Interface mutations in an antibody Fv designed against ribosomal protein eL38

The target was the eukaryotic large ribosomal subunit protein eL38: MMHPQKFVQSRPFSPLARGTWSSRTSNKMPRKIEEIKDFLLTARRKDAKSVKIKKNKDNVKFKVRCSRYLYTLVITDKEKAEKLKQSLPPGLAVKELK

The starting design was an antibody Fv: VH: QVQLQESGPGLVKPSETLSLTCTVSGFSKTSSPDHWVRQAPGKGLEWLGVINSGGNTDYNTPFTSRLTISVDTSKNQFSLKLSSVTAADTAVYYCARERTPAIAHWGQGTLVTVSS VL: EIVLTQSPDFQSVTPKEKVTITCRASQSIDEVLHWYQQKPDQSPKLLIKHASILQSGIPSRFSGSGSGTDFTLTINSLEAEDAATYYCQQYYSEIYTFGQGTKLEIK

Predicted structure:
Amino acid sequence: MMHPQKFVQSRPFSPLARGTWSSRTSNKMPRKIEEIKDFLLTARRKDAKSVKIKKNKDNVKFKVRCSRYLYTLVITDKEKAEKLKQSLPPGLAVKELK
Amino acid sequence: QVQLQESGPGLVKPSETLSLTCTVSGFSKTSSPDHWVRQAPGKGLEWLGVINSGGNTDYNTPFTSRLTISVDTSKNQFSLKLSSVTAADTAVYYCARERTPAIAHWGQGTLVTVSS
Amino acid sequence: EIVLTQSPDFQSVTPKEKVTITCRASQSIDEVLHWYQQKPDQSPKLLIKHASILQSGIPSRFSGSGSGTDFTLTINSLEAEDAATYYCQQYYSEIYTFGQGTKLEIK
Repeated sequence: MMHPQKFVQSRPFSPLARGTWSSRTSNKMPRKIEEIKDFLLTARRKDAKSVKIKKNKDNVKFKVRCSRYLYTLVITDKEKAEKLKQSLPPGLAVKELK
Repeated sequence: QVQLQESGPGLVKPSETLSLTCTVSGFSKTSSPDHWVRQAPGKGLEWLGVINSGGNTDYNTPFTSRLTISVDTSKNQFSLKLSSVTAADTAVYYCARERTPAIAHWGQGTLVTVSS
Repeated sequence: EIVLTQSPDFQSVTPKEKVTITCRASQSIDEVLHWYQQKPDQSPKLLIKHASILQSGIPSRFSGSGSGTDFTLTINSLEAEDAATYYCQQYYSEIYTFGQGTKLEIK
């Protein structure tokens, strides 16, 4: 069952700047970063608000929230993950999740 | 190796809808966002919008009322529909894949001419 | 909206010379600026990300610098194959923008 179609006015996932209401904050598209240095540069942005760190069995995930986007880095090398944690900007709020 | 290929009609009449599909091949299973960028003849690059595999989109402001970007992950495709076109929409249209934070992989581009 | 203004729009250059292209942002974007090269009839190619990080496979004669509002792309010793149009691009805001481009031609 499909459609539709031209109408798919569906901008379904993000009501963007289509002149709709101001839910642009819900328009946050997750972004996966693949390199540690790109993550560090992102975490040093003036609009970076916080970093969350989650250790999983096979990896460690770092997520930095900026004004518009949430940027995620997945690291499988636990040693590199610890070095990254120590390299985060000192004034940035960091939360470790279980 | 990621490869992107645009496809769709090269000629569109004014007031109609421009419709293009980008087929992505090579390295699969990625949450990397995909972009549409266009370039009018002799002009610079103009970003149109971006979509991720979950269907979340962001559009450039002038296009918010006319542009729809969609994704079909089962076919490794994403598409662009631009309604109510005029001659000003004549351009080479590129699809591209982001390697966050930069747009790293570009298709070869396809010229779409809007003419009666 | 963040506007990127490049200078110059066009430059005719002699091989082996040093070439500098600037990009100025209408507001601070930290280092969130990328440079692309587009040769005639080709797709754009990423040269530099985050203002200064040279991409794999790009010759070391290319370098980038800058932070905040003022950014520079430098080609230390121009080669004939560097004749192209160069674009800066930011992704700091929710709307990505490109500079208007700088076209380099060989004398």

Binder residues carry the prefix H: (heavy chain) or L: (light chain), target residues carry none, and numbering is sequential along each chain. All structures and binding effects described here were computed, and none was measured.

The site combined the basic residues R31, R45 and R68 with an acidic patch of E34, E35 and D38. In the starting model, CDR-H2 covered M29, while CDR-H3 paired H:E98 with R31 and H:R99 with E34 and E35, and set H:T100 against K32, I33 and Y71. The light chain met the helix bearing K37, D38 and L41, along with the loop residues R45, K46 and R68. Each trial was built on and compared with the best design so far, called the reference.

In trial 1, the framework mutation L:K49R was predicted to bind far more tightly than the starting design and became the reference. Like the lysine, the arginine lay against D38 and formed salt bridges with E35 and D38. The pose shifted, bringing L:D30 against R45 and letting L:Y91 replace L:Y96 as a hydrogen-bond partner of R31. The broad guanidinium group may have suited the acidic patch better, although the gain could also have come from these changes elsewhere.

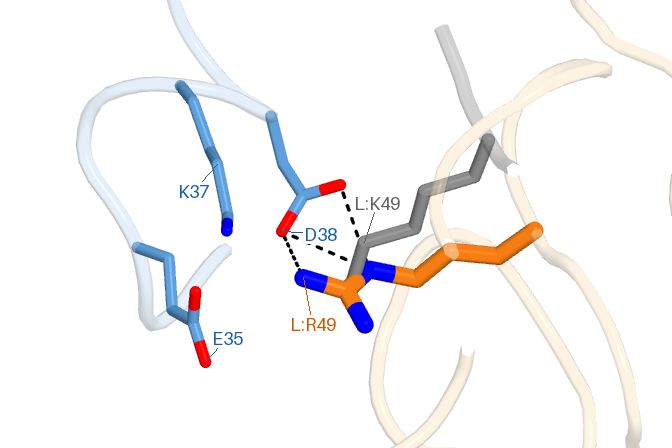
L:K49R with target E35, K37 and D38, showing the old side chain in gray, the new one in orange and target residues in blue. Each close-up shows one of several predicted models, with close polar atoms joined by dashes; the discussion ignores those that don't recur across predictions.

Trial 2 introduced L:V32I, which underperformed in silico and was dropped. Both side chains rested against R45 from CDR-L1, but the pose moved, separating L:D30 from R45 and L:Y91 from R31. The extra methyl group found no new partner and may have disturbed the fit of its neighbors.

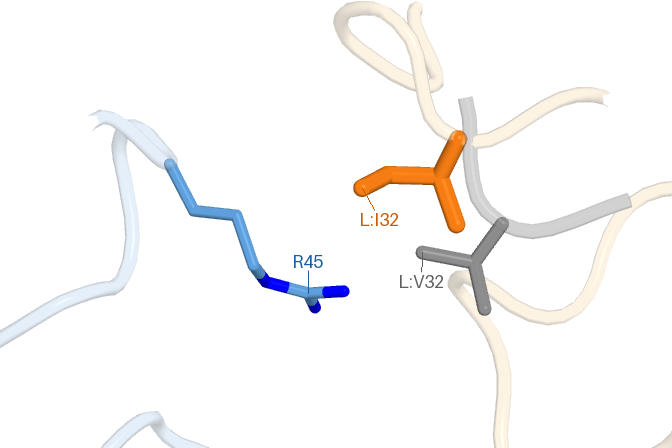
L:V32I beside target R45.

H:T100E, in trial 3, was expected to hurt binding severely. The threonine in CDR-H3 had touched I33 and Y71 and hydrogen-bonded to the K32 backbone. Glutamate stayed among these residues and added a salt bridge to R31, but the backbone bond was lost, as was one from L:Y91 to Y69. Placing a charge against the largely nonpolar I33 and Y71 probably cost more than the salt bridge returned.

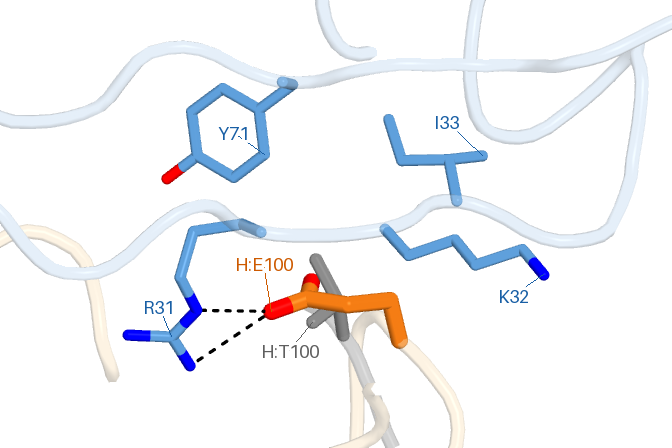
H:T100E among target R31, K32, I33 and Y71.

In trial 4, H:E98M underperformed by a wide margin in silico. The glutamate had formed a salt bridge with R31, which the uncharged methionine could not reproduce. The variant could not be placed reliably on the target, so its contacts were unknown, but loss of the charge pair was a likely cause.

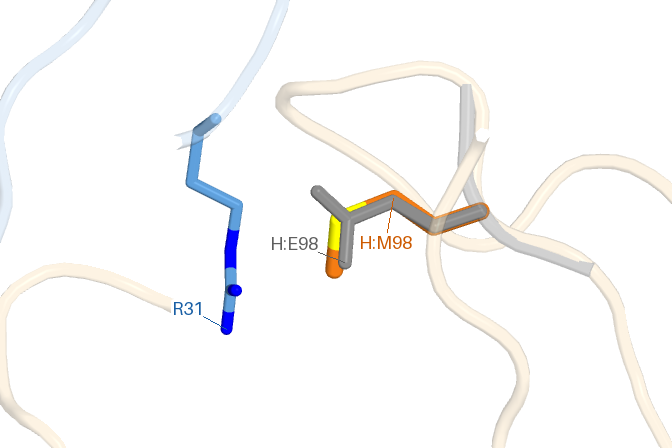
H:E98M near target R31, with the variant laid onto the earlier design's pose.

The CDR-L3 mutation L:I95T left predicted binding essentially unchanged in trial 5 and was not kept. Although the pose moved, neither residue made a persistent contact with the target, which probably explained why a more polar side chain was tolerated.

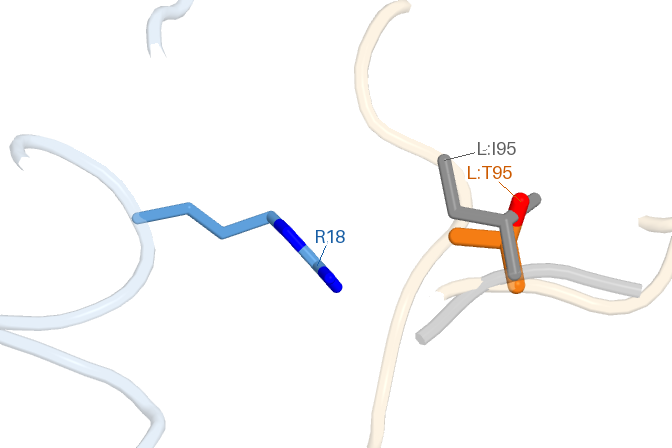
L:I95T and target R18, with the old binder laid onto the new pose.

Trial 6 tested H:E98Q, and the variant was predicted to bind far more weakly. The modelled complex was too uncertain to assign contacts. Glutamine is close to glutamate in shape and can still form hydrogen bonds, but it is neutral. Together with the methionine result, this suggested that R31 needed a negative charge opposite it.

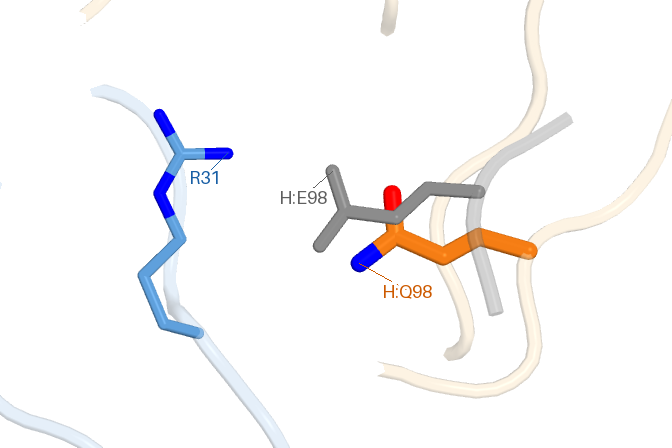
H:E98Q beside target R31.

In trial 7, the pair H:T57Y/L:R49N was expected to hurt binding. H:T57 had only grazed K28 and M29, whereas the tyrosine reached P4. The shorter, neutral L:N49 gave up the salt bridges to E35 and D38 and had no lasting partner. In the shifted pose, H:S31 gained a hydrogen bond to E34 and H:R99 moved against D38, but H:P101 left D38 and H:D58 lost its bond to Y69. Removing a positive charge from the acidic patch was a plausible cause, though neither mutation was tested alone.

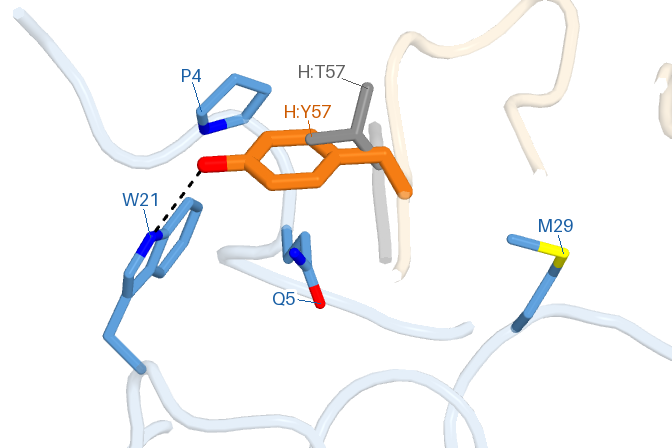
H:T57Y with target P4, Q5, W21 and M29, the old binder superimposed on the new pose.

L:Y91S outperformed the reference in silico in trial 8 and was carried forward with L:K49R. The CDR-L3 tyrosine had lain against R31 and Y69 and hydrogen-bonded to both, while the serine merely brushed R45. As the binder resettled, L:E31 met L41, and L:R49 lost its salt bridge to E35 but held D38. The contacts did not readily explain the gain; the smaller side chain may have relieved crowding.

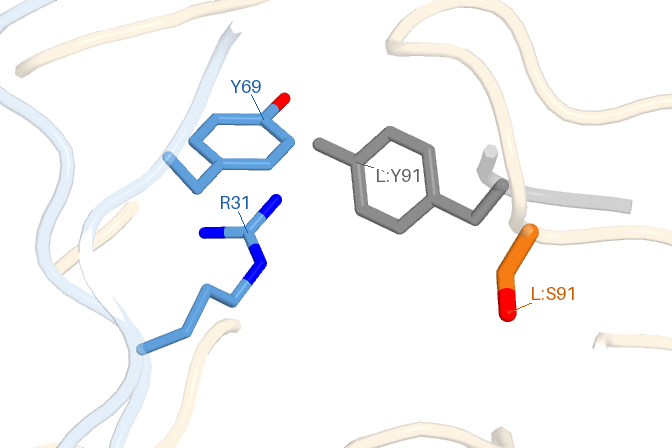
L:Y91S with target R31 and Y69.

Trial 9, H:T57E, made no appreciable difference to predicted binding, and the reference stood. The threonine had been in marginal contact with S26 and M29, and the glutamate engaged nothing consistently. Its charge probably remained in solvent at the edge of the interface.

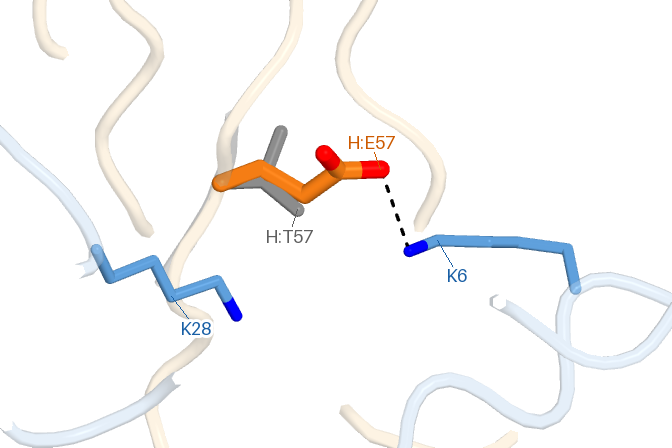
H:T57E with target K6 and K28, the old binder laid onto the new pose.

In trial 10, H:N56F/H:T57I performed on a par with the reference in silico and was not retained. Phenylalanine settled against T25 and K28, where asparagine had only skimmed K28 and M29, and isoleucine made no stable contact. Added hydrophobic surface on this part of CDR-H2 thus brought no evident net benefit.

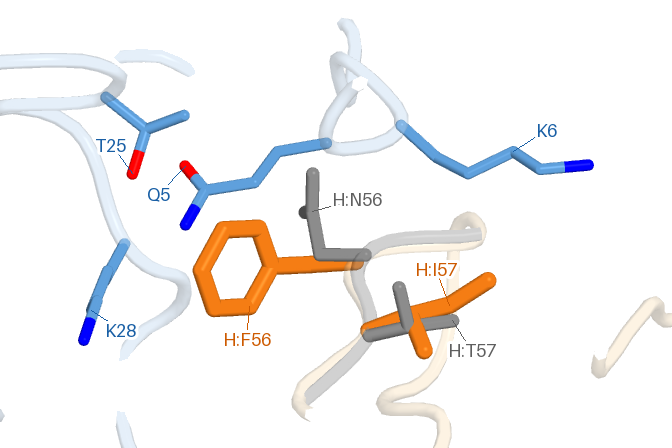
H:N56F/H:T57I with target Q5, K6, T25 and K28, the old binder laid onto the new pose.

H:T100P was predicted to be roughly neutral in trial 11 and was set aside. Proline traded the threonine's contacts with I33 and Y71 for contacts with R31 and K32, and H:R99 lost its salt bridge to E35. The contrast with glutamate suggested that this position accepted compact, uncharged residues, with or without a hydroxyl group.

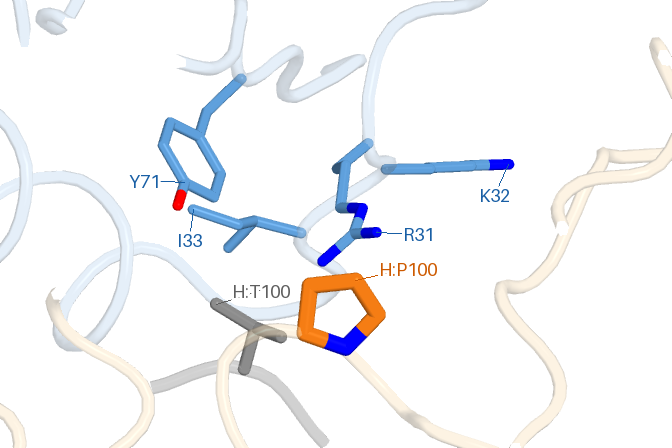
H:T100P among target R31, K32, I33 and Y71.

Trial 12 introduced H:N56D/L:Y96W, which was expected to help binding and was added to the reference. The asparagine's glancing contacts became closer ones, as the aspartate lay against K28 and M29 and hydrogen-bonded to the M29 backbone. In CDR-L3, tryptophan touched R31 as lightly as tyrosine had. A carboxylate is a good acceptor for a backbone amide and would complement the charge of K28, but the paired trial could not assign the gain to either mutation.

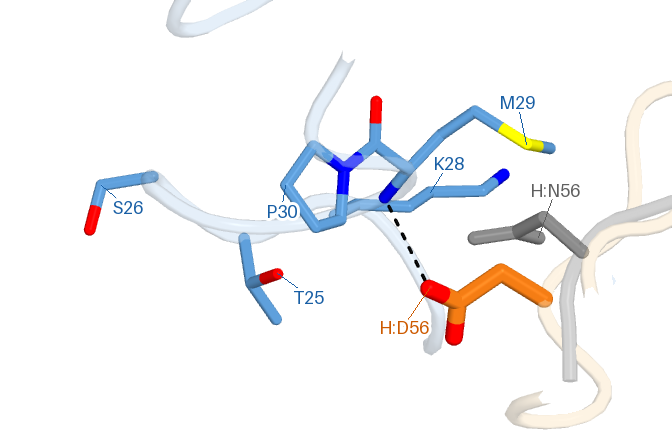
H:N56D with target T25, S26, K28, M29 and P30.

With H:R99E/L:D30Q, in trial 13, the design was predicted to bind more weakly. H:R99 had rested on E34 and formed a salt bridge with E35, whereas the glutamate, presumably repelled by both, disengaged. L:Q30 kept the aspartate's contacts with R45 and K46, added a hydrogen bond to the R44 backbone and removed a negative charge near D47, although L:V32 lost touch with R45. The charge reversal may have outweighed any local benefit in CDR-L1, but the effects were not separated.

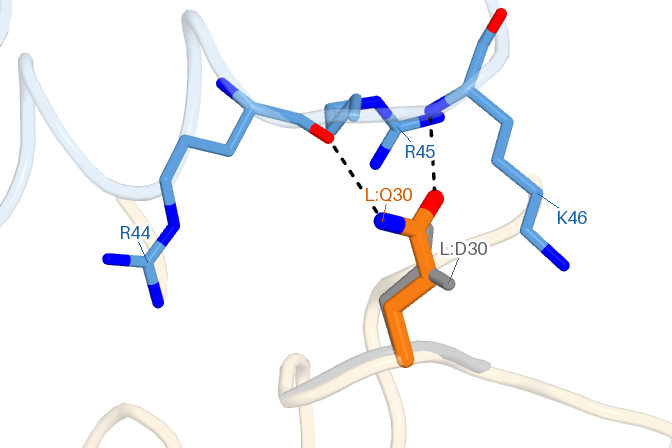
L:D30Q with target R44, R45 and K46, the old binder superimposed on the new pose.

In trial 14, H:T100P/L:R49K underperformed in silico. Proline again lay against R31 and K32 and left I33 and Y71, while H:R99 lost its salt bridge to E35 and H:P33 met R31. Lysine paired with both E35 and D38, where arginine had paired only with D38. Since proline alone had been neutral on an earlier reference and trial 1 had favored arginine, the lysine was the likelier cause despite its extra salt bridge.

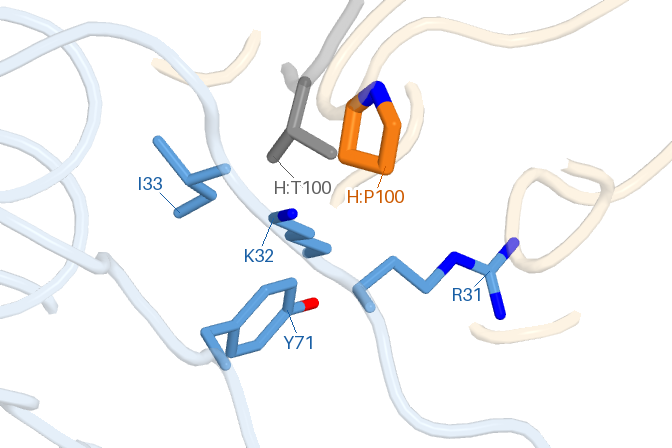
H:T100P beside target R31, K32, I33 and Y71.

Predicted binding held about level with L:Y92E in trial 15, so the tyrosine stayed. The hydrogen bond from this residue's backbone to R45 persisted, and a salt bridge replaced the tyrosine's packing against that arginine. The new carboxylate also lay near D47, so attraction and repulsion may have cancelled.

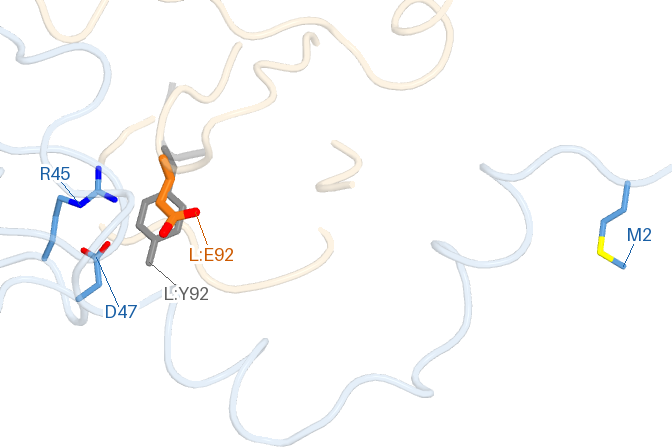
L:Y92E with target M2, R45 and D47.

In trial 16, H:P33E/H:P101K was expected to hurt binding greatly. H:P33 in CDR-H1 had made light contact with M29 and R31, and H:P101 in CDR-H3 had sat against D38. Although the new charges nominally complemented R31 and D38, no dependable pose emerged. Either proline may have maintained a loop shape or occupied a space unsuited to a long, charged side chain.

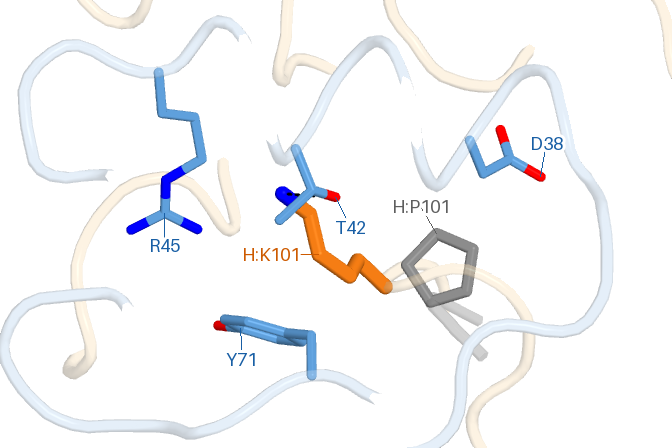
H:P101K with target D38, T42, R45 and Y71.

Trial 17 tested H:N52Y, which was predicted to bind more weakly and was rejected. Tyrosine kept the asparagine's contact with M29 and reached Y69 with a hydrogen bond. In the altered pose, however, H:D56 lost its contact with K28 and its bond to the M29 backbone, while H:T100 left R31 and bonded to the K32 backbone. The larger ring appeared to gain its contacts at the expense of nearby H:D56.

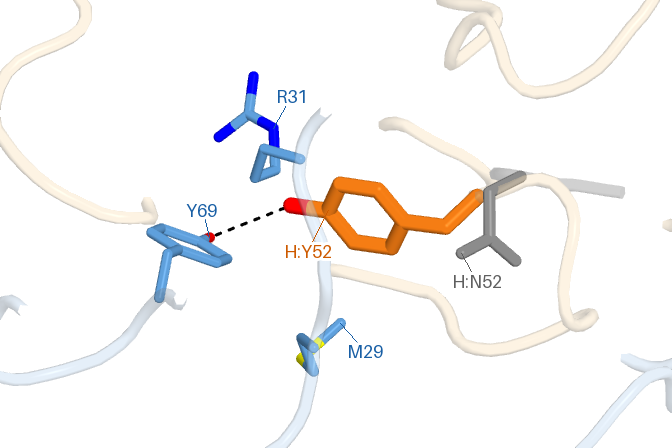
H:N52Y with target M29, R31 and Y69, the old binder laid onto the new pose.

The best design overall came from trial 12. It carried H:N56D/L:K49R/L:Y91S/L:Y96W, had a confidently modelled interface and was predicted to bind far more tightly than the starting design.

Its sequence was: VH: QVQLQESGPGLVKPSETLSLTCTVSGFSKTSSPDHWVRQAPGKGLEWLGVINSGGDTDYNTPFTSRLTISVDTSKNQFSLKLSSVTAADTAVYYCARERTPAIAHWGQGTLVTVSS VL: EIVLTQSPDFQSVTPKEKVTITCRASQSIDEVLHWYQQKPDQSPKLLIRHASILQSGIPSRFSGSGSGTDFTLTINSLEAEDAATYYCQQSYSEIWTFGQGTKLEIK

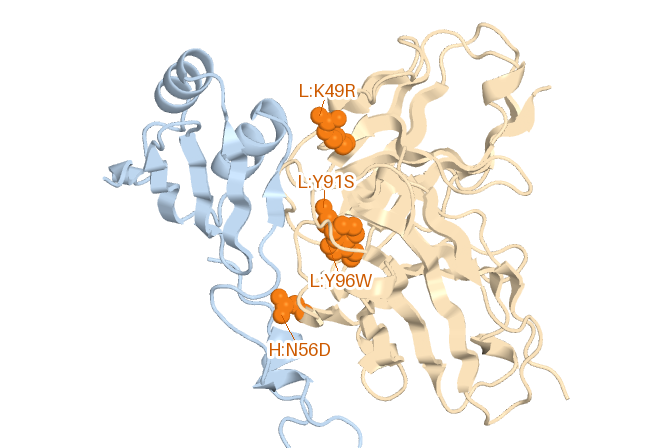
The whole final complex, with the target in pale blue, the binder in pale orange and side chains that differ from the start as orange spheres.

Taken together, the predictions favored a binder that matched the charges of eL38 patch by patch. The clearest preferences were for H:E98 opposite R31, where both neutral replacements fared far worse, and for L:R49 opposite D38, where even lysine was inferior. Paired trials were also consistent with keeping the basic H:R99 beside E34 and E35, the prolines H:P33 and H:P101, and the acidic H:D56 beside K28 and M29 in combination with L:W96. L:H50 on D38 and L41, H:D58 on K28 and Y69, and L:E94 on R68 also formed part of the final interface but were never varied.

Elsewhere, the predictions favored compact, uncharged side chains: L:S91 and H:N52 over tyrosine, L:V32 over isoleucine, and H:T100 or a proline over glutamate. They argued against adding bulk at these positions, neutralizing the partner of R31, or withdrawing positive charge from the acidic patch. The single mutations at H:T57, L:I95 and L:Y92 were tolerated without benefit. An added salt bridge or hydrogen bond was not in itself a sign of tighter predicted binding, and had to be weighed against what the rest of the interface lost.